Reshaping a minibinder against a bacterial acetyltransferase

The target is ribosomal protein bS18-alanine N-acetyltransferase from Gammaproteobacteria: MTETQTVIRPMMVDDLDSVASIEQQVTPHPWSRKEFQDSLQKHRCLSLTRDSQVIGYAIYTLVVGEAEILNIAVAEEWQGRGYGRMLMDELIHLLGVKAERLFLEVRADNLPAQRLYEDVGLVEICVRRNYYQTSSGPADAILMAMDFCNFH

The starting design is a 72-residue helical minibinder: ERNYSRVADYFWDELGDPFLAYLAYFIAKDYDRNGESPEEVLSRYREKLVRRAEERGIDVEEVLELLREALR

Co-folded model of the target and the binder:
């Protein structure tokens, strides 16, 4: 009886090829490998591994109590299995004692991601019309946020 | 009553920065809810505003002036 080993850990330079490959699969506007490499120096970067295979990642900042998720993804073949929730739960756990708030941007047509963010406690705060260019025309961006400050 | 999403949208449009837009949302909300002066609420957010404006090459005094106008 062998159980799957799922680990969230700091991203390493050896992860970058896998991270960039996943990024190209899951978004029409992928970050470059160079942007991920720069993020290792500038930002807080997590890899989600399943049996040592990188299957997802999250990149975030924390500046003066304000946290931003810059990028978060799960490989296409692993989506819909709770791994995105696992990444979000870990981020919220790591940030809940350090940050006042957490926010992110999400495409208005990315309904699965929006449902995930609502389920973990983010709420919509504004909509930026025609922020992205897509194959079916411009798409809106949604800012979503979560407040950590109300627990003491 | 103030529409905080329109405040955020205005700042996103004017400054091109979603973080400053997000801060403008909460600054306006805190101002309306807490009975603070504009100077009081902006003082609490000043370090956040300065840090982000410097990162983006945005004049922080212009951000503060836009916020004072929005709080009126």
């Amino acid at each position: 009886m062998t159980e799957t080993q799922t680990v969230i850990r700091p991203m390493m330079v050896d992860d970058l090829d896998s991270v960039a490959s996943i990024e190209q699969q899951v978004t029409p506007h992928p970050w470059s490998r160079k942007e991920f490499q720069d993020s290792l120096q500038k930002h807080r970067c997590l890899s989600l591994t399943r049996d040592s295979q990188v299957i997802g990642y999250a990149i975030y900042t924390l500046v003066v109590g304000e946290a931003e998720i810059l990028n978060i993804a799960v490989a296409e073949e692993w989506q819909g299995r709770g791994y995105g929730r696992m990444l979000m739960d870990e981020l919220i756990h790591l940030l809940g004692v350090k940050a006042e708030r957490l926010f992110l941007e999400v495409r208005a047509d990315n309904l699965p991601a929006q449902r995930l963010y609502e389920d973990v406690g983010l709420v919509e705060i504004c909509v930026r019309r025609n922020y992205y260019q897509t194959s079916s025309g411009p798409a809106d961006a949604i800012l979503m946020a979560m407040d950590f400050c109300n627990f003491h | 009553e103030r529409n905080y999403s329109r405040v955020a949208d205005y700042f996103w449009d004017e400054l091109g920065d979603p973080f400053l837009a997000y801060l403008a949302y909460f600054i306006a909300k805190d101002y309306d809810r807490n009975g603070e002066s504009p100077e009081e609420v902006l003082s609490r957010y000043r370090e956040k505003l300065v840090r982000r404006a410097e990162e983006r090459g945005i004049d922080v005094e212009e951000v503060l002036e836009l916020l004072r106008e929005a709080l009126r």

The site lies mainly on target strands, where Val63, Phe103, Ile125, Cys126, Leu143 and Ala145 mingle with charged Glu66, Arg101, Glu105 and Arg128. Every structure and effect here is computed, not measured. Each round changes the binder and is compared with the best design so far; changes carry forward only where stated.

1. Q: What do F19N and F26Q do in helix 2? A: Computed binding drops sharply, and no reliable pose emerges. The original rings lie against the target, Phe19 on Glu66 and Phe103, Phe26 on Arg101 and Ala145. Polar amides probably cover these surfaces poorly.

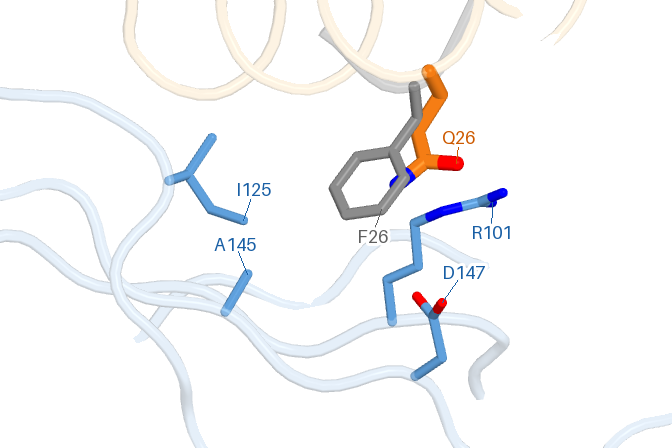
F26Q near target Arg101, Ile125, Ala145 and Asp147, with the old side chain gray, the new one orange and target residues blue. Only one of the repeated predictions is pictured each time, with dashes for its possible hydrogen bonds; the description keeps to bonds found in a majority of the models.

2. Q: How do D13G and L23Y fare? A: They underperform badly in silico, leaving placement uncertain. Glycine gives up the salt bridge to target Arg128 and may loosen helix 1, while tyrosine adds bulk where leucine meets target Glu66. Either could be responsible.

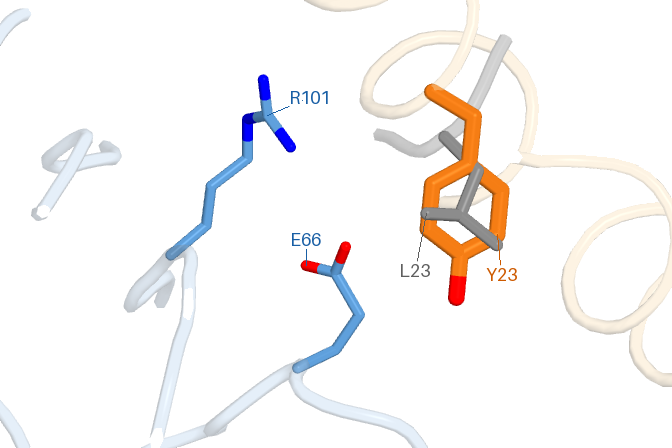
L23Y beside target Glu66 and Arg101.

3. Q: What follows from D9E with E47V? A: Computed binding stays about level. Binder position 9 still only grazes the target, and Val47 in helix 3 rests on target Val64 as glutamate did. Binder Trp12 picks up target Ala141, while Pro18 loses target Glu105.

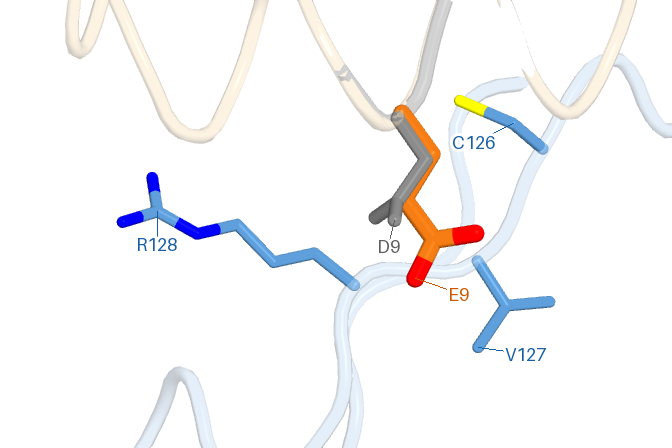
D9E near target Cys126, Val127 and Arg128.

4. Q: What does Y25M do alone? A: It is predicted to be very damaging, and the complex has no dependable arrangement. Tyr25 in helix 2 lies on target Ile125. Methionine is hydrophobic too, which suggests that the ring's broad, rigid shape matters.

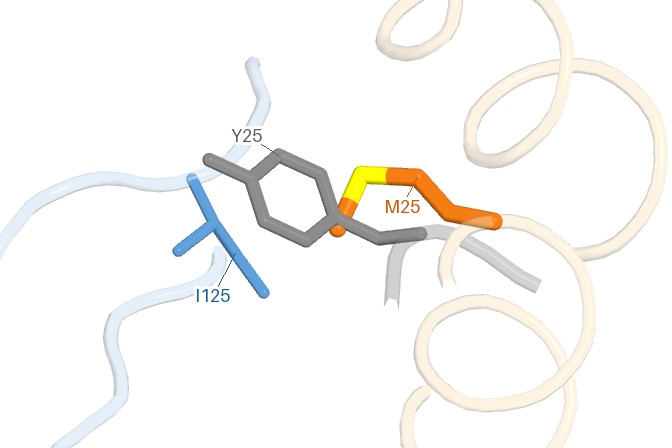
Y25M beside target Ile125.

5. Q: How about S5V with Y25I? A: The pair is expected to hurt, and the binder shifts. Valine cannot make Ser5's hydrogen bond to the target's Ile125 backbone, and Ile25 meets target Cys126 instead of Ile125. Binder Ala8 and Trp12 leave Cys126, and new polar contacts elsewhere apparently fail to compensate.

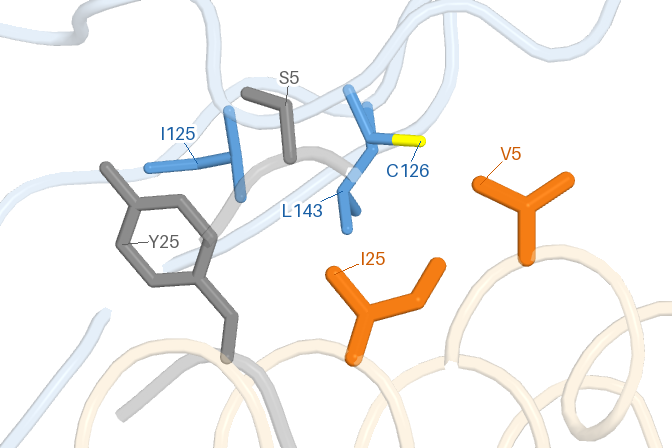
Y25I and S5V near target Ile125, Cys126 and Leu143.

6. Q: What happens with D13G and Y22D? A: Computed binding falls steeply, with no credible pose. Tyr22 hydrogen-bonds to target Glu66 and Arg101 and covers Phe103, Ile125 and Ala145. Aspartate would put negative charge by this largely nonpolar patch, though the glycine may also contribute.

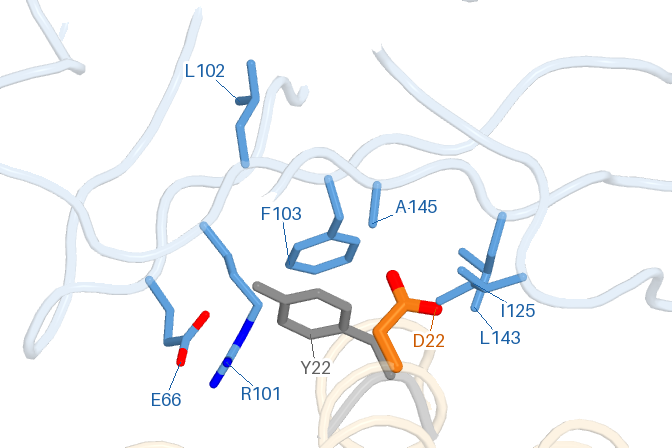
Y22D, laid onto the earlier design's pose, near target Glu66, Arg101 and Phe103.

7. Q: What comes of W12F and D13W in helix 1? A: The variant underperforms by a wide margin in silico and cannot be placed reliably. Trp12 spans target Cys126, Arg128, Tyr131 and Leu143. A smaller ring may cover less, and tryptophan at 13 cannot pair its neighbor Arg128 with a negative charge.

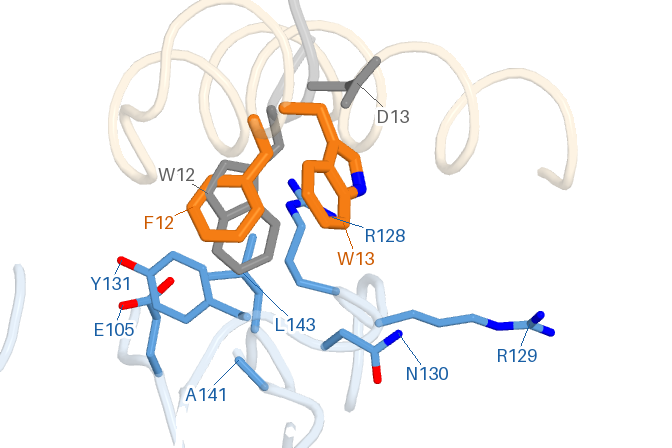
W12F and D13W near target Arg128, Tyr131 and Leu143.

8. Q: How do Y22H and F26L compare? A: They are expected to hurt greatly, and the pose becomes uncertain. Both shrink rings that meet target Arg101 and Ala145, possibly leaving that surface poorly covered. Their separate effects are unknown.

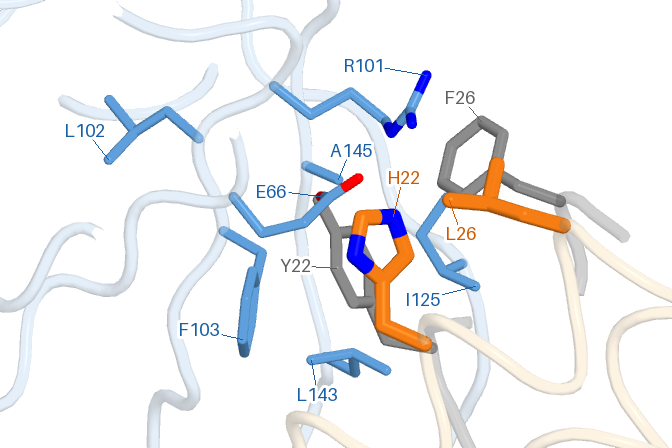
Y22H and F26L near target Arg101, Phe103 and Ala145.

9. Q: What does D9E do by itself? A: Computed binding goes up, and this becomes the best design so far. Glu9 only brushes target Cys126 and Val127, while binder Trp12 gains target Ala141. Contacts explain little, but glutamate favors helices more than aspartate does. Comparison with round 3 suggests that E47V cancels the gain.

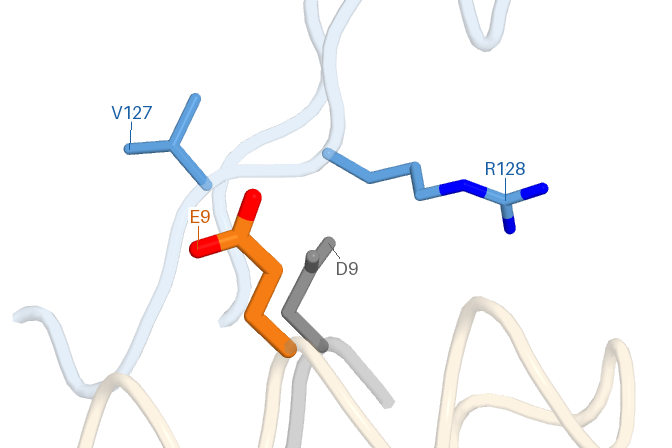
D9E near target Val127 and Arg128.

10. Q: What about Y25Q with K48R? A: The pair is predicted to be severely damaging, with no convincing pose. Glutamine removes the ring from target Ile125. Arginine keeps the charge with which Lys48 in helix 3 bridges target Glu66 and Glu100, but its larger head may fit poorly beside target Arg101.

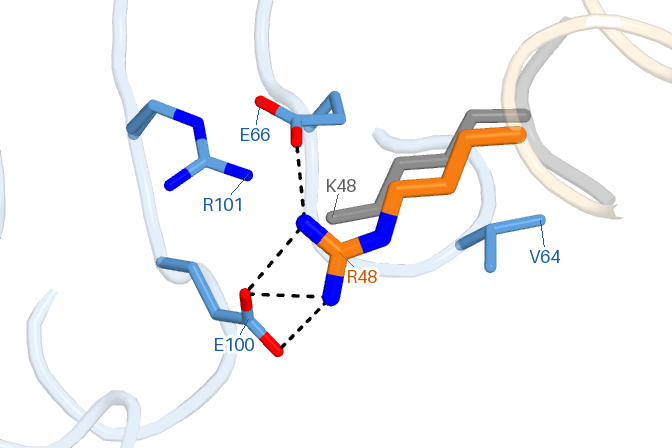
K48R among target Val64, Glu66, Glu100 and Arg101.

11. Q: What results from L23Y and Y45F? A: Computed binding goes far down. Tyr23 gains a hydrogen bond to target Glu66, but Phe45 in helix 3 lacks the hydroxyl that bonded to target Arg101. Binder Ser5, Tyr22 and Glu47 each lose a packing contact, so the added bulk may disturb the fit.

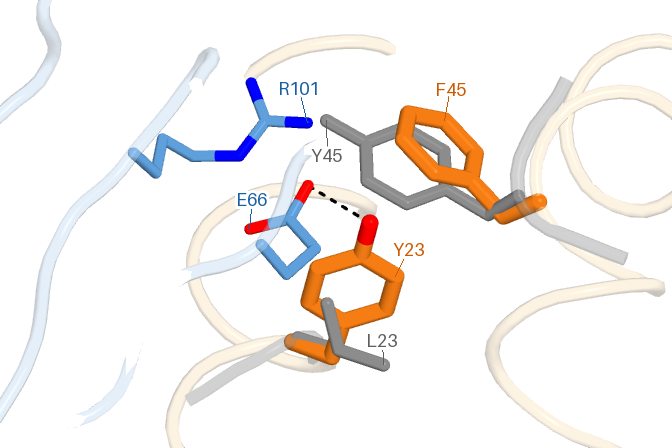
L23Y and Y45F beside target Glu66 and Arg101.

12. Q: How do D13E and F26Y fare? A: They outperform the best design so far in silico, and both carry forward. Glu13 lies against target Arg128 without the former salt bridge, and Tyr26 keeps a ring on target Arg101 and Ala145. These contacts neither explain the gain nor show which change supplies it.

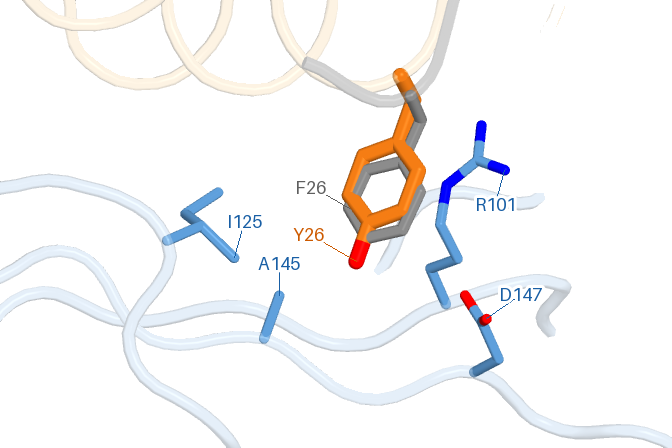
F26Y near target Arg101, Ile125, Ala145 and Asp147.

13. Q: What do F19L and Y22G do? A: Together they are predicted to be advantageous, and both are kept. Leu19 retains target Phe103 but leaves Glu66, and Gly22 gives up the tyrosine's hydrogen bonds and packing. Binder Tyr26 now reaches Phe103, while Trp12 and Pro18 reach target Glu105. Less bulk may let the helices settle closer.

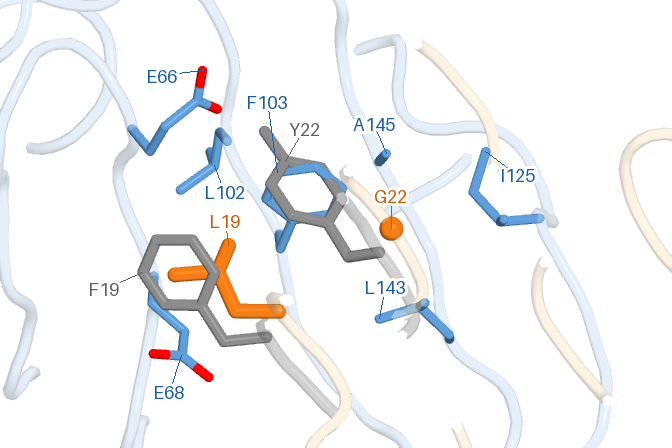
Y22G and F19L near target Glu66, Phe103 and Leu143.

14. Q: What follows from P18V and G22Y? A: They are expected to hurt considerably. Val18 meets target Leu143, whereas proline met Glu105. Tyr22 again hydrogen-bonds to target Arg101 and covers Phe103, but binder Tyr26 loses Phe103, Ile125 and Ala145. The two rings may compete for one surface.

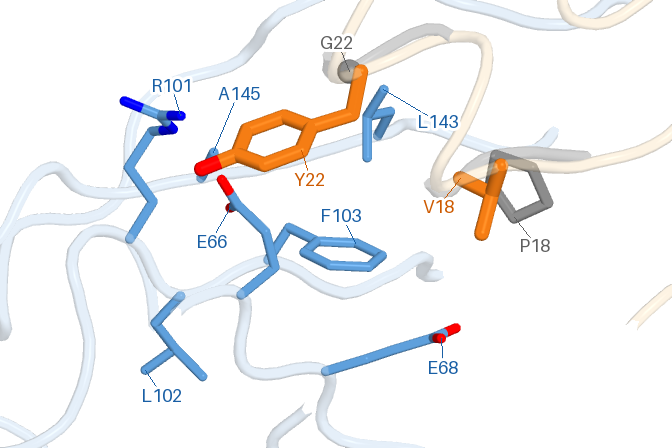
G22Y and P18V near target Arg101, Phe103, Leu143 and Ala145.

15. Q: What does K48L do alone? A: Computed binding drops heavily. Leucine packs against target Val63, Val64 and Glu66, but forfeits lysine's salt bridges to Glu66 and Glu100 and its hydrogen bond to the Val64 backbone. Those links appear to outweigh the contacts that binder Arg52 and Arg56 gain.

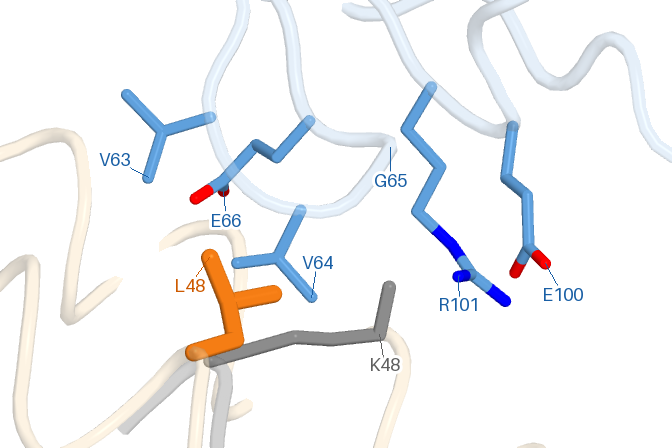
K48L among target Val63, Val64, Glu66 and Glu100.

16. Q: How about E9P with L23A? A: The variant greatly underperforms in silico and has no trustworthy pose. Proline probably disrupts helix 1 near target Cys126, and alanine may be too short to reach target Glu66.

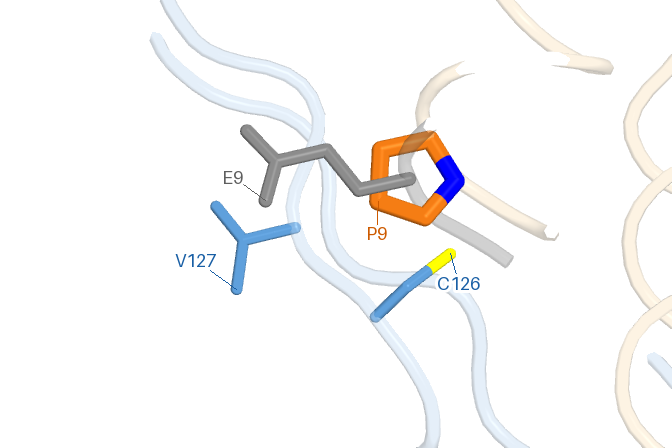
E9P near target Cys126 and Val127.

17. Q: What does R51K do in helix 3? A: It is predicted to be tolerated, with no clear gain, so arginine stays. Lysine keeps target Val64 and loses Val63, suggesting that the latter contact matters little.

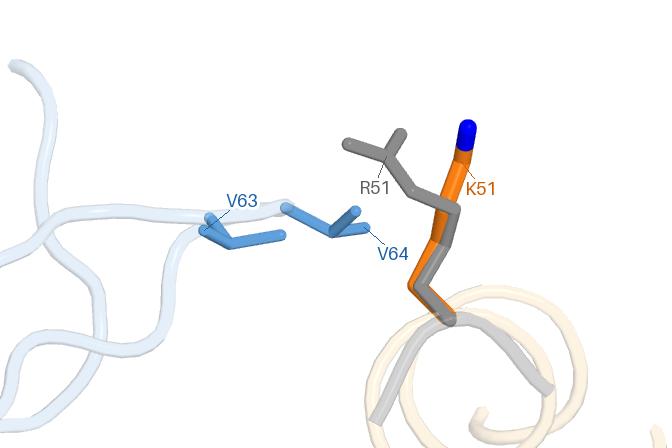
R51K beside target Val63 and Val64.

18. Q: What comes of S5D and K48Y? A: Computed binding goes down sharply. Asp5 loses the hydrogen bond to the target's Ile125 backbone and hardly meets Cys126. Tyr48 packs against target Val63, Val64 and Glu66 but, like leucine, makes no salt bridges. Both losses may contribute.

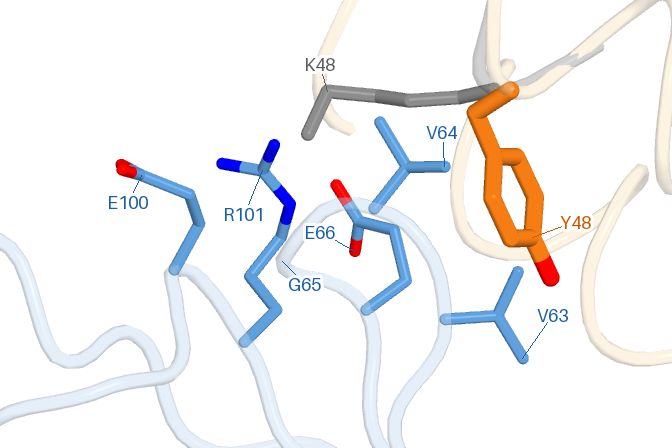
K48Y among target Val63, Val64, Glu66 and Glu100.

The best design overall comes from round 13 and carries D9E, D13E, F19L, Y22G and F26Y. It far outperforms the start in silico, with a confidently modelled interface: ERNYSRVAEYFWEELGDPLLAGLAYYIAKDYDRNGESPEEVLSRYREKLVRRAEERGIDVEEVLELLREALR

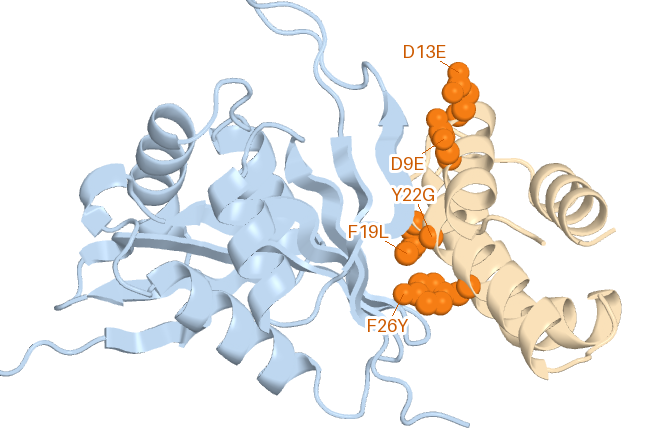
The whole final complex, with the target pale blue, the binder pale orange and side chains that differ from the start as orange spheres.

What does this target want? The predictions favor aromatic coverage of its strands: binder Trp12 across target Cys126, Arg128, Tyr131 and Leu143, Tyr25 on Ile125, and Tyr26 over Arg101, Phe103 and Ala145. Between these rings, they favor compact Pro18, Leu19 and Gly22, with Leu23 against target Glu66.

They also favor precise polar anchors: binder Ser5 on the target's Ile125 backbone and Lys48 between target Glu66 and Glu100. Tyr45 stays against target Arg101, glutamates suit binder positions 9 and 13, and position 51 accepts arginine or lysine.

The predictions argue against losing the ring at 25 or the lysine at 48, each tested alone. Paired changes, which are less conclusive, also discourage smaller side chains at 12 or 26, resizing 23, restoring bulk at 22, and putting proline or glycine inside helix 1.